User: The target is protein-arginine-phosphatase.

Target sequence: MILYRVLFVCTGNTCRSAMAEALFRHRLEQEGIKGIEIRSAGVAAIPGGSASEGAIKALAKRNIPGDTHVSKPLDENLVRSSDLILTMTGSHKKAVVHLFPFAMDRTFTLKEFVDDDPTADIYDPYGGDDTIYEACARELEEVLSRLLQKLREHADN

Starting minibinder: QDEFSEDVEELIEAMEETAKKYGDKFPEAREYMEYLEAKLENGELTLDELFVIIDSMADGDDLPFKDPKNLKEIKELFKELAEVIKEFLRRQ

A model of the two together, with the target as the first chain:
Amino acid sequence: MILYRVLFVCTGNTCRSAMAEALFRHRLEQEGIKGIEIRSAGVAAIPGGSASEGAIKALAKRNIPGDTHVSKPLDENLVRSSDLILTMTGSHKKAVVHLFPFAMDRTFTLKEFVDDDPTADIYDPYGGDDTIYEACARELEEVLSRLLQKLREHADN
Amino acid sequence: QDEFSEDVEELIEAMEETAKKYGDKFPEAREYMEYLEAKLENGELTLDELFVIIDSMADGDDLPFKDPKNLKEIKELFKELAEVIKEFLRRQ
């Protein structure tokens, strides 16, 4: 039974949000946590696209298969069916809220939600080398660990 | 109805004229434009949604394209497209 749905959002759904989805889903599986569904989408995604090579390599270092990712455009159905929408940047948050104002109260940047720091964005690795993608993956892992802690506190009442 | 169809055709022609400046340099971007144009024509995408999508791509964050080379020129294309769409919306 799925009790809670989290949606990660970036632009193309090939880099940051794809990595965030894969990393967080993997972490939930490692922890034996059930009932949380993880999805991702892009404001300007090509339907059926693949994760970027850099994202796939960073995930592979963690034994997470990234070649199974399928990019999805952000749409009303995904937004309405999500309990929490976590964007990679403030610009992404503005786009989501502009298109779907009904979701304003459940849309946050990832770092804003986790760290109460509204000015912090997840750095864009697109067009960078493997070092940049690895740095992005490490940043996401740290932030997603805090996300998990926050979601567990919610579930424990 | 006919007026909306003519307005959409005019916008699509303007977007295509803008893209012609770049020739065949960015086949993935051209393919994506065609996808968006088709959705606009069949009513699956609003002009406001089109603008947000194109404007988001003009910022250059994690584009949906496999080849990140020529990122500056691709961003310039989407900046020009965003201006075309914005001007069209202003006239409405």

Every structure and binding outcome here comes from prediction rather than measurement. What does the binder substitution D62->E do?

Expert: Predicted affinity is about unchanged, so the start remains the running best. This loop residue keeps its salt bridge to target R16, but the longer acid trades hydrogen bonds with target T11 for packing against Y126.

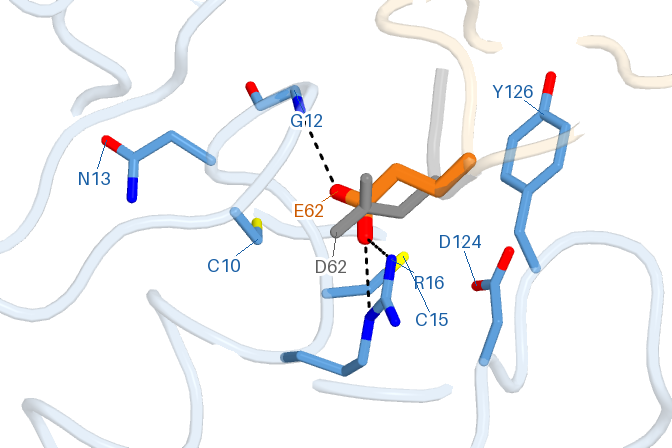
D62->E near target G12, R16 and Y126, with the old side chain gray, the new orange and target residues blue. These views use one predicted model apiece and draw its polar contacts as dashes; the text follows the consensus of the predictions, so the two can differ.

User: What about V52->F, L63->F and P64->L?

Expert: Predicted affinity decreases sharply. Originally V52, in helix 3, meets target A95, H98 and L99, while loop residues L63 and P64 cover target Y126, G12 and I46. The bulkier mutant cannot be placed reliably, so crowding is only a guess.

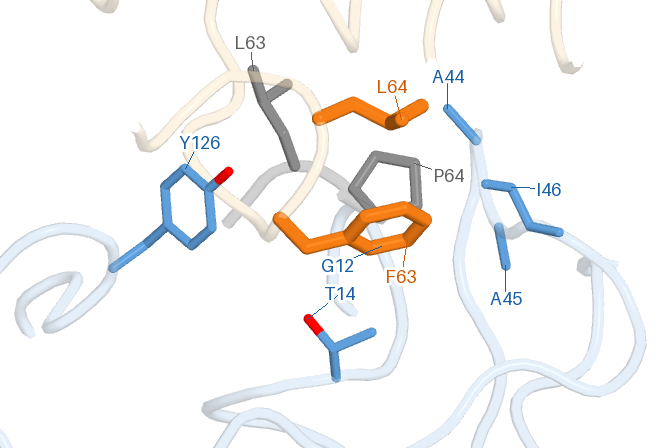
P64->L and L63->F overlaid on the earlier pose, near target G12, I46 and Y126.

User: And M57->A, D67->Y and L71->A?

Expert: Predicted affinity decreases. Y67 gains packing against target Y126, but A71 and P68 lose theirs, and A57 only grazes target A44. The lost hydrophobic contact may outweigh the new ring.

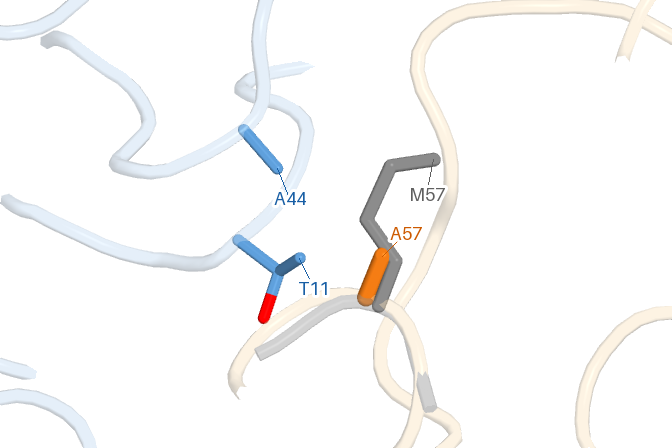
M57->A beside target T11 and A44.

User: How does S56->M fare?

Expert: Predicted affinity increases, making this mutant the running best. Serine in helix 3 hardly reaches the target, whereas methionine rests against target T11 and H92. Its long, flexible, nonpolar side chain probably fills space that serine leaves empty.

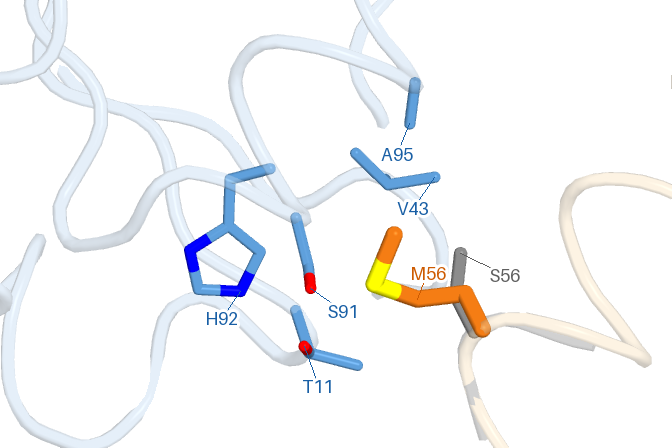
S56->M among target T11, V43 and H92.

User: What happens with M56->H, M57->L and L63->W?

Expert: Together they decrease predicted affinity. L57 and W63 keep their respective target partners, A44 and Y126. H56 adds target V43 and S91, but binder D62 loses target C15 and Y126. A rigid, polar ring may suit position 56 less than methionine, though it is not tested alone.

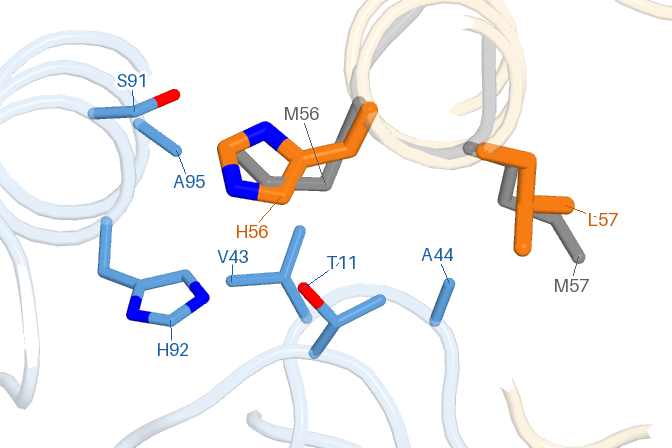
M56->H and M57->L near target T11, A44 and H92.

User: And Y35->I, M56->H and L63->M?

Expert: Again, predicted affinity decreases. H56 hydrogen-bonds to target T11 and S91, and M63 still meets target Y126. However, I35 gives up tyrosine's packing against target P47, and the binder loop loses backbone hydrogen bonds to target T11 and G12. The new bonds apparently do not compensate.

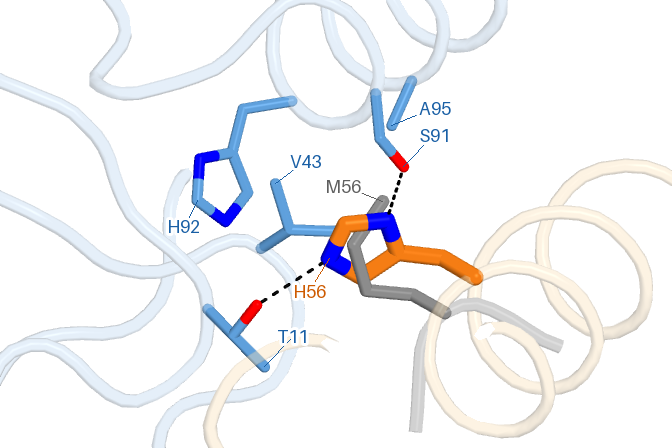
M56->H beside target T11, S91 and H92.

User: What do D62->T, F65->K and P68->V do?

Expert: They bring a large decrease in predicted affinity. Neutral T62 loses aspartate's salt bridge to target R16 and its hydrogen bonds to T11, G12 and D124. K65 leaves target I46, and V68 only brushes target G127. Dismantling the network around D62 is a plausible cause, though the packing losses may contribute.

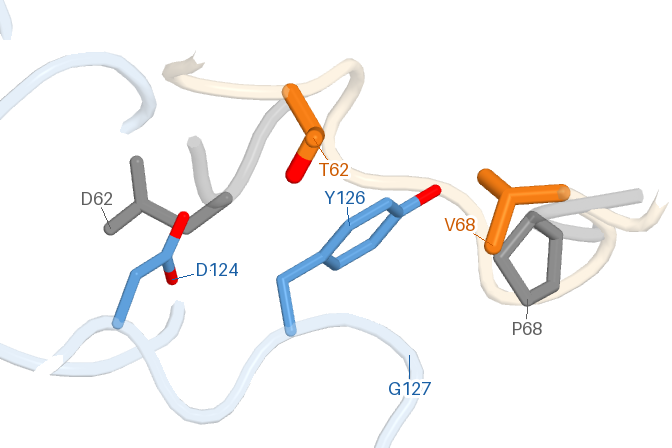
D62->T and P68->V near target D124, Y126 and G127, with the old binder overlaid on the new pose.

User: How about D48->F, V52->L and L71->Q?

Expert: Predicted affinity decreases steeply. Phenylalanine cannot replace the hydrogen bond from D48 to target H98, and L52 scarcely touches the target helix that valine fits against. Q71 gains packing with target Y126, but the binder loop sheds backbone bonds. Helix 3 may be seated less well.

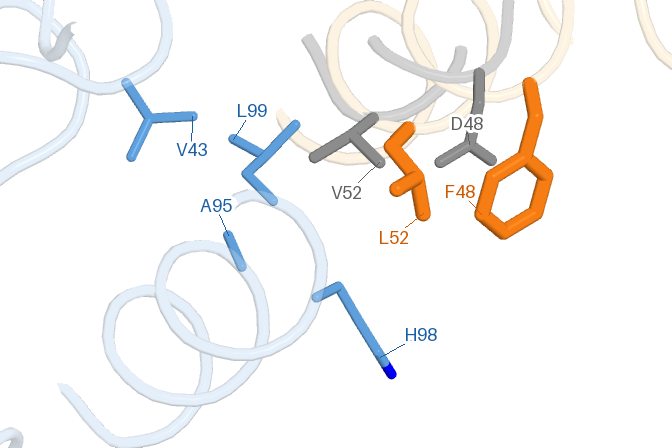
V52->L and D48->F near target A95, H98 and L99.

User: And D61->H, D62->Y and P68->N?

Expert: The decrease in predicted affinity is large, and no dependable pose emerges. Both acids that pair with target R16 are gone, as is the proline against target Y126 and G127. Lost charge pairing may be responsible.

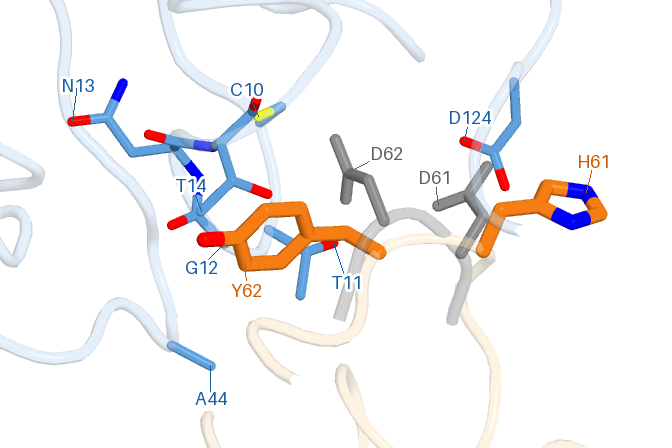
D62->Y and D61->H overlaid on the earlier pose, near target T11, G12 and D124.

User: What follows from M56->K, F65->Q and L71->S?

Expert: Predicted affinity decreases greatly, and the binder's placement is uncertain. These hydrophobic side chains all become polar or charged, which plausibly sacrifices the packing of M56 against target T11 and H92, and of F65 against target I46.

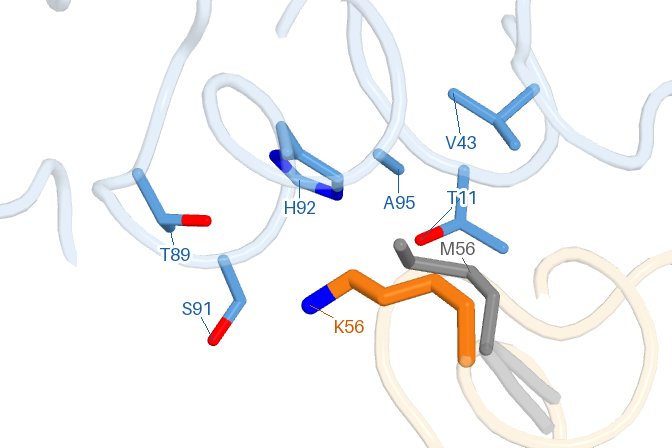
M56->K near target T11, V43 and H92.

User: What about D48->R, D61->N and D62->Y?

Expert: Here too predicted affinity decreases sharply, with no trustworthy pose to inspect. The mutant removes the acids that engage target H98 and R16, and tyrosine may be too large for the site D62 occupies.

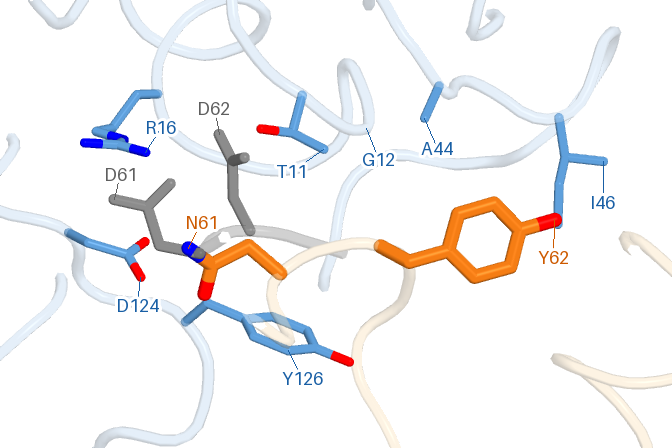
D62->Y and D61->N overlaid on the earlier pose, near target T11, R16 and D124.

User: How do D48->E, M56->A and F65->Y fare?

Expert: Predicted affinity shows a large decrease. E48 preserves the hydrogen bond to target H98, but A56 gives up methionine's packing, Y65 loses target I46, and D61 loses its backbone bond to target T11. Emptying the space at 56 probably contributes.

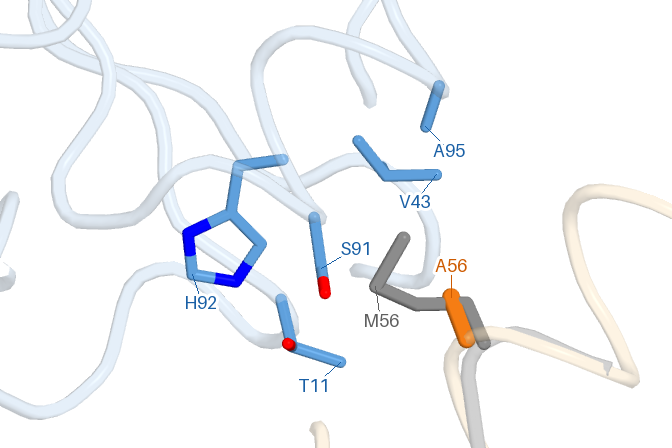
M56->A near target T11, V43 and H92.

User: And L36->Y?

Expert: Predicted affinity holds about level, and the substitution is not kept. Leucine in helix 2 has no steady partner, while tyrosine hydrogen-bonds to the backbone of target A45. Binder D62 and P64 lose some packing, perhaps cancelling the gain.

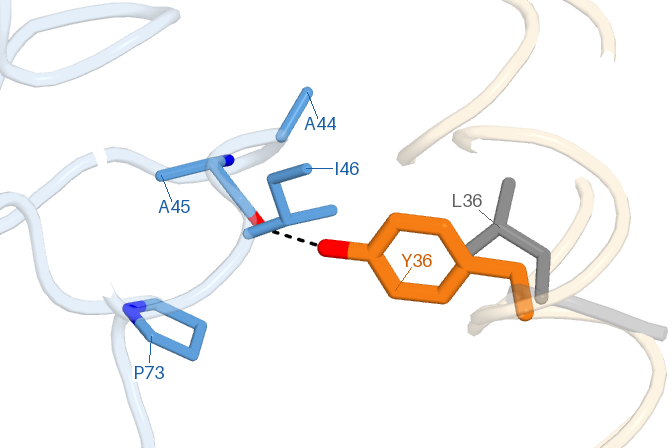
L36->Y near target A44, A45 and I46.

User: What does F65->Y do alone?

Expert: It decreases predicted affinity sharply. Either ring packs against target I46, and the backbone bond to target Y126 persists. Binder D62 and P68 lose packing with target Y126 and G127 respectively, but these small shifts hardly explain so large an effect.

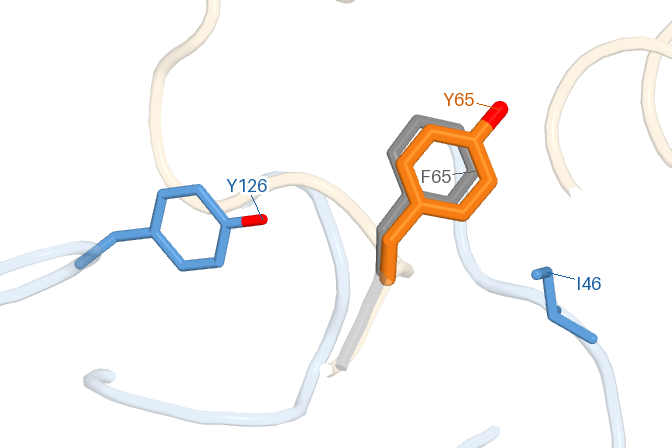
F65->Y beside target I46 and Y126.

User: How about Y32->H, M57->L and D59->Q?

Expert: Predicted affinity increases, and all three join M56 in the running best. H32, in helix 2, stays against target I46 and replaces packing on A44 with a hydrogen bond to its backbone. L57 keeps target A44 covered, and Q59 bonds to target S91, where aspartate has no steady contact. The new bonds may help, but no substitution can be credited alone.

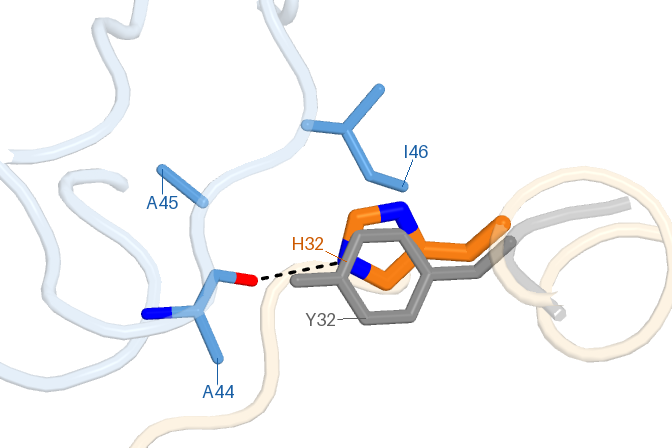
Y32->H beside target A44, A45 and I46.

User: And L47->I, D55->E and F65->Y?

Expert: This mutant increases predicted affinity and becomes the running best. Positions 47 and 55, in helix 3, have no steady target contact before or after, and Y65 keeps phenylalanine's contacts. V52 gains packing against target H98, while Q59 loses its bond to target S91. The contacts do not explain the gain. Since F65->Y alone fares badly in the earlier design, its effect seems to depend on the surrounding sequence.

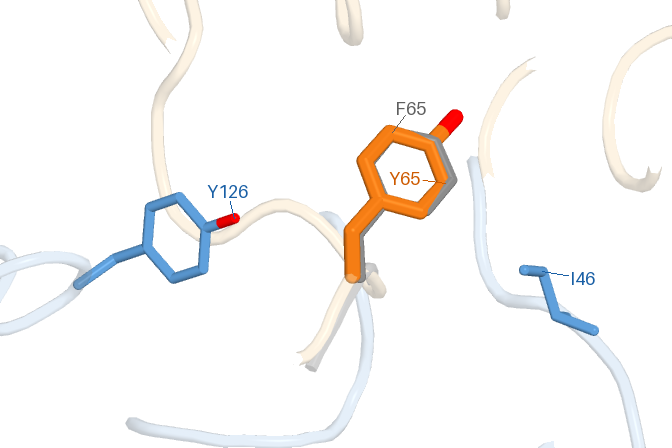
F65->Y near target I46 and Y126.

User: Which design is best overall?

Expert: That last mutant, with a confidently modelled interface and a large increase in predicted affinity over the start. It carries Y32->H, L47->I, D55->E, S56->M, M57->L, D59->Q and F65->Y.

Final sequence: QDEFSEDVEELIEAMEETAKKYGDKFPEAREHMEYLEAKLENGELTIDELFVIIEMLAQGDDLPYKDPKNLKEIKELFKELAEVIKEFLRRQ

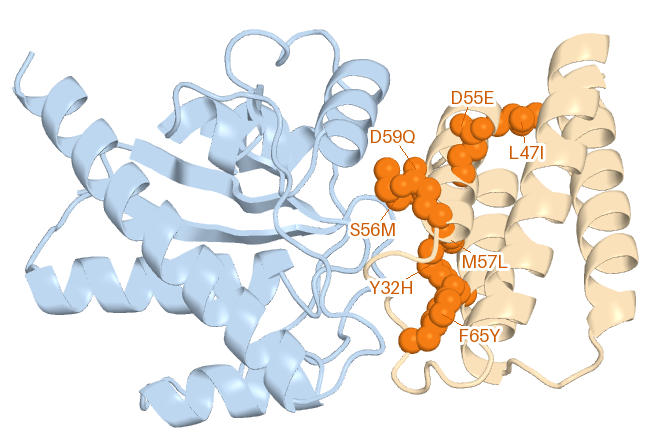
The final complex, target pale blue and binder pale orange, with side chains that differ from the start as orange spheres.

User: What does this target want from a binder?

Expert: In helix 3, the predictions favor a long, flexible, nonpolar side chain at 56, against target T11, V43 and H92; methionine there is the only gain isolated to one substitution. They also favor an acid at 48 for target H98, compact valine at 52 against target A95 and L99, and leucine or methionine at 57 over target A44. From helix 2, H32 and Y35 cover target A44, I46 and P47.

In the binder loop, they favor aspartate at 61 and either acid at 62, bonding to target T11 and G12, although the earlier salt bridges to target R16 are absent from the final model. L63, P64, an aromatic residue at 65 and P68 pack around target I46, Y126 and G127.

The predictions disfavor removing those acids, enlarging 52, or putting histidine, lysine or alanine at 56, though this evidence comes from combined substitutions. Tyrosine at 65 needs checking in each new sequence.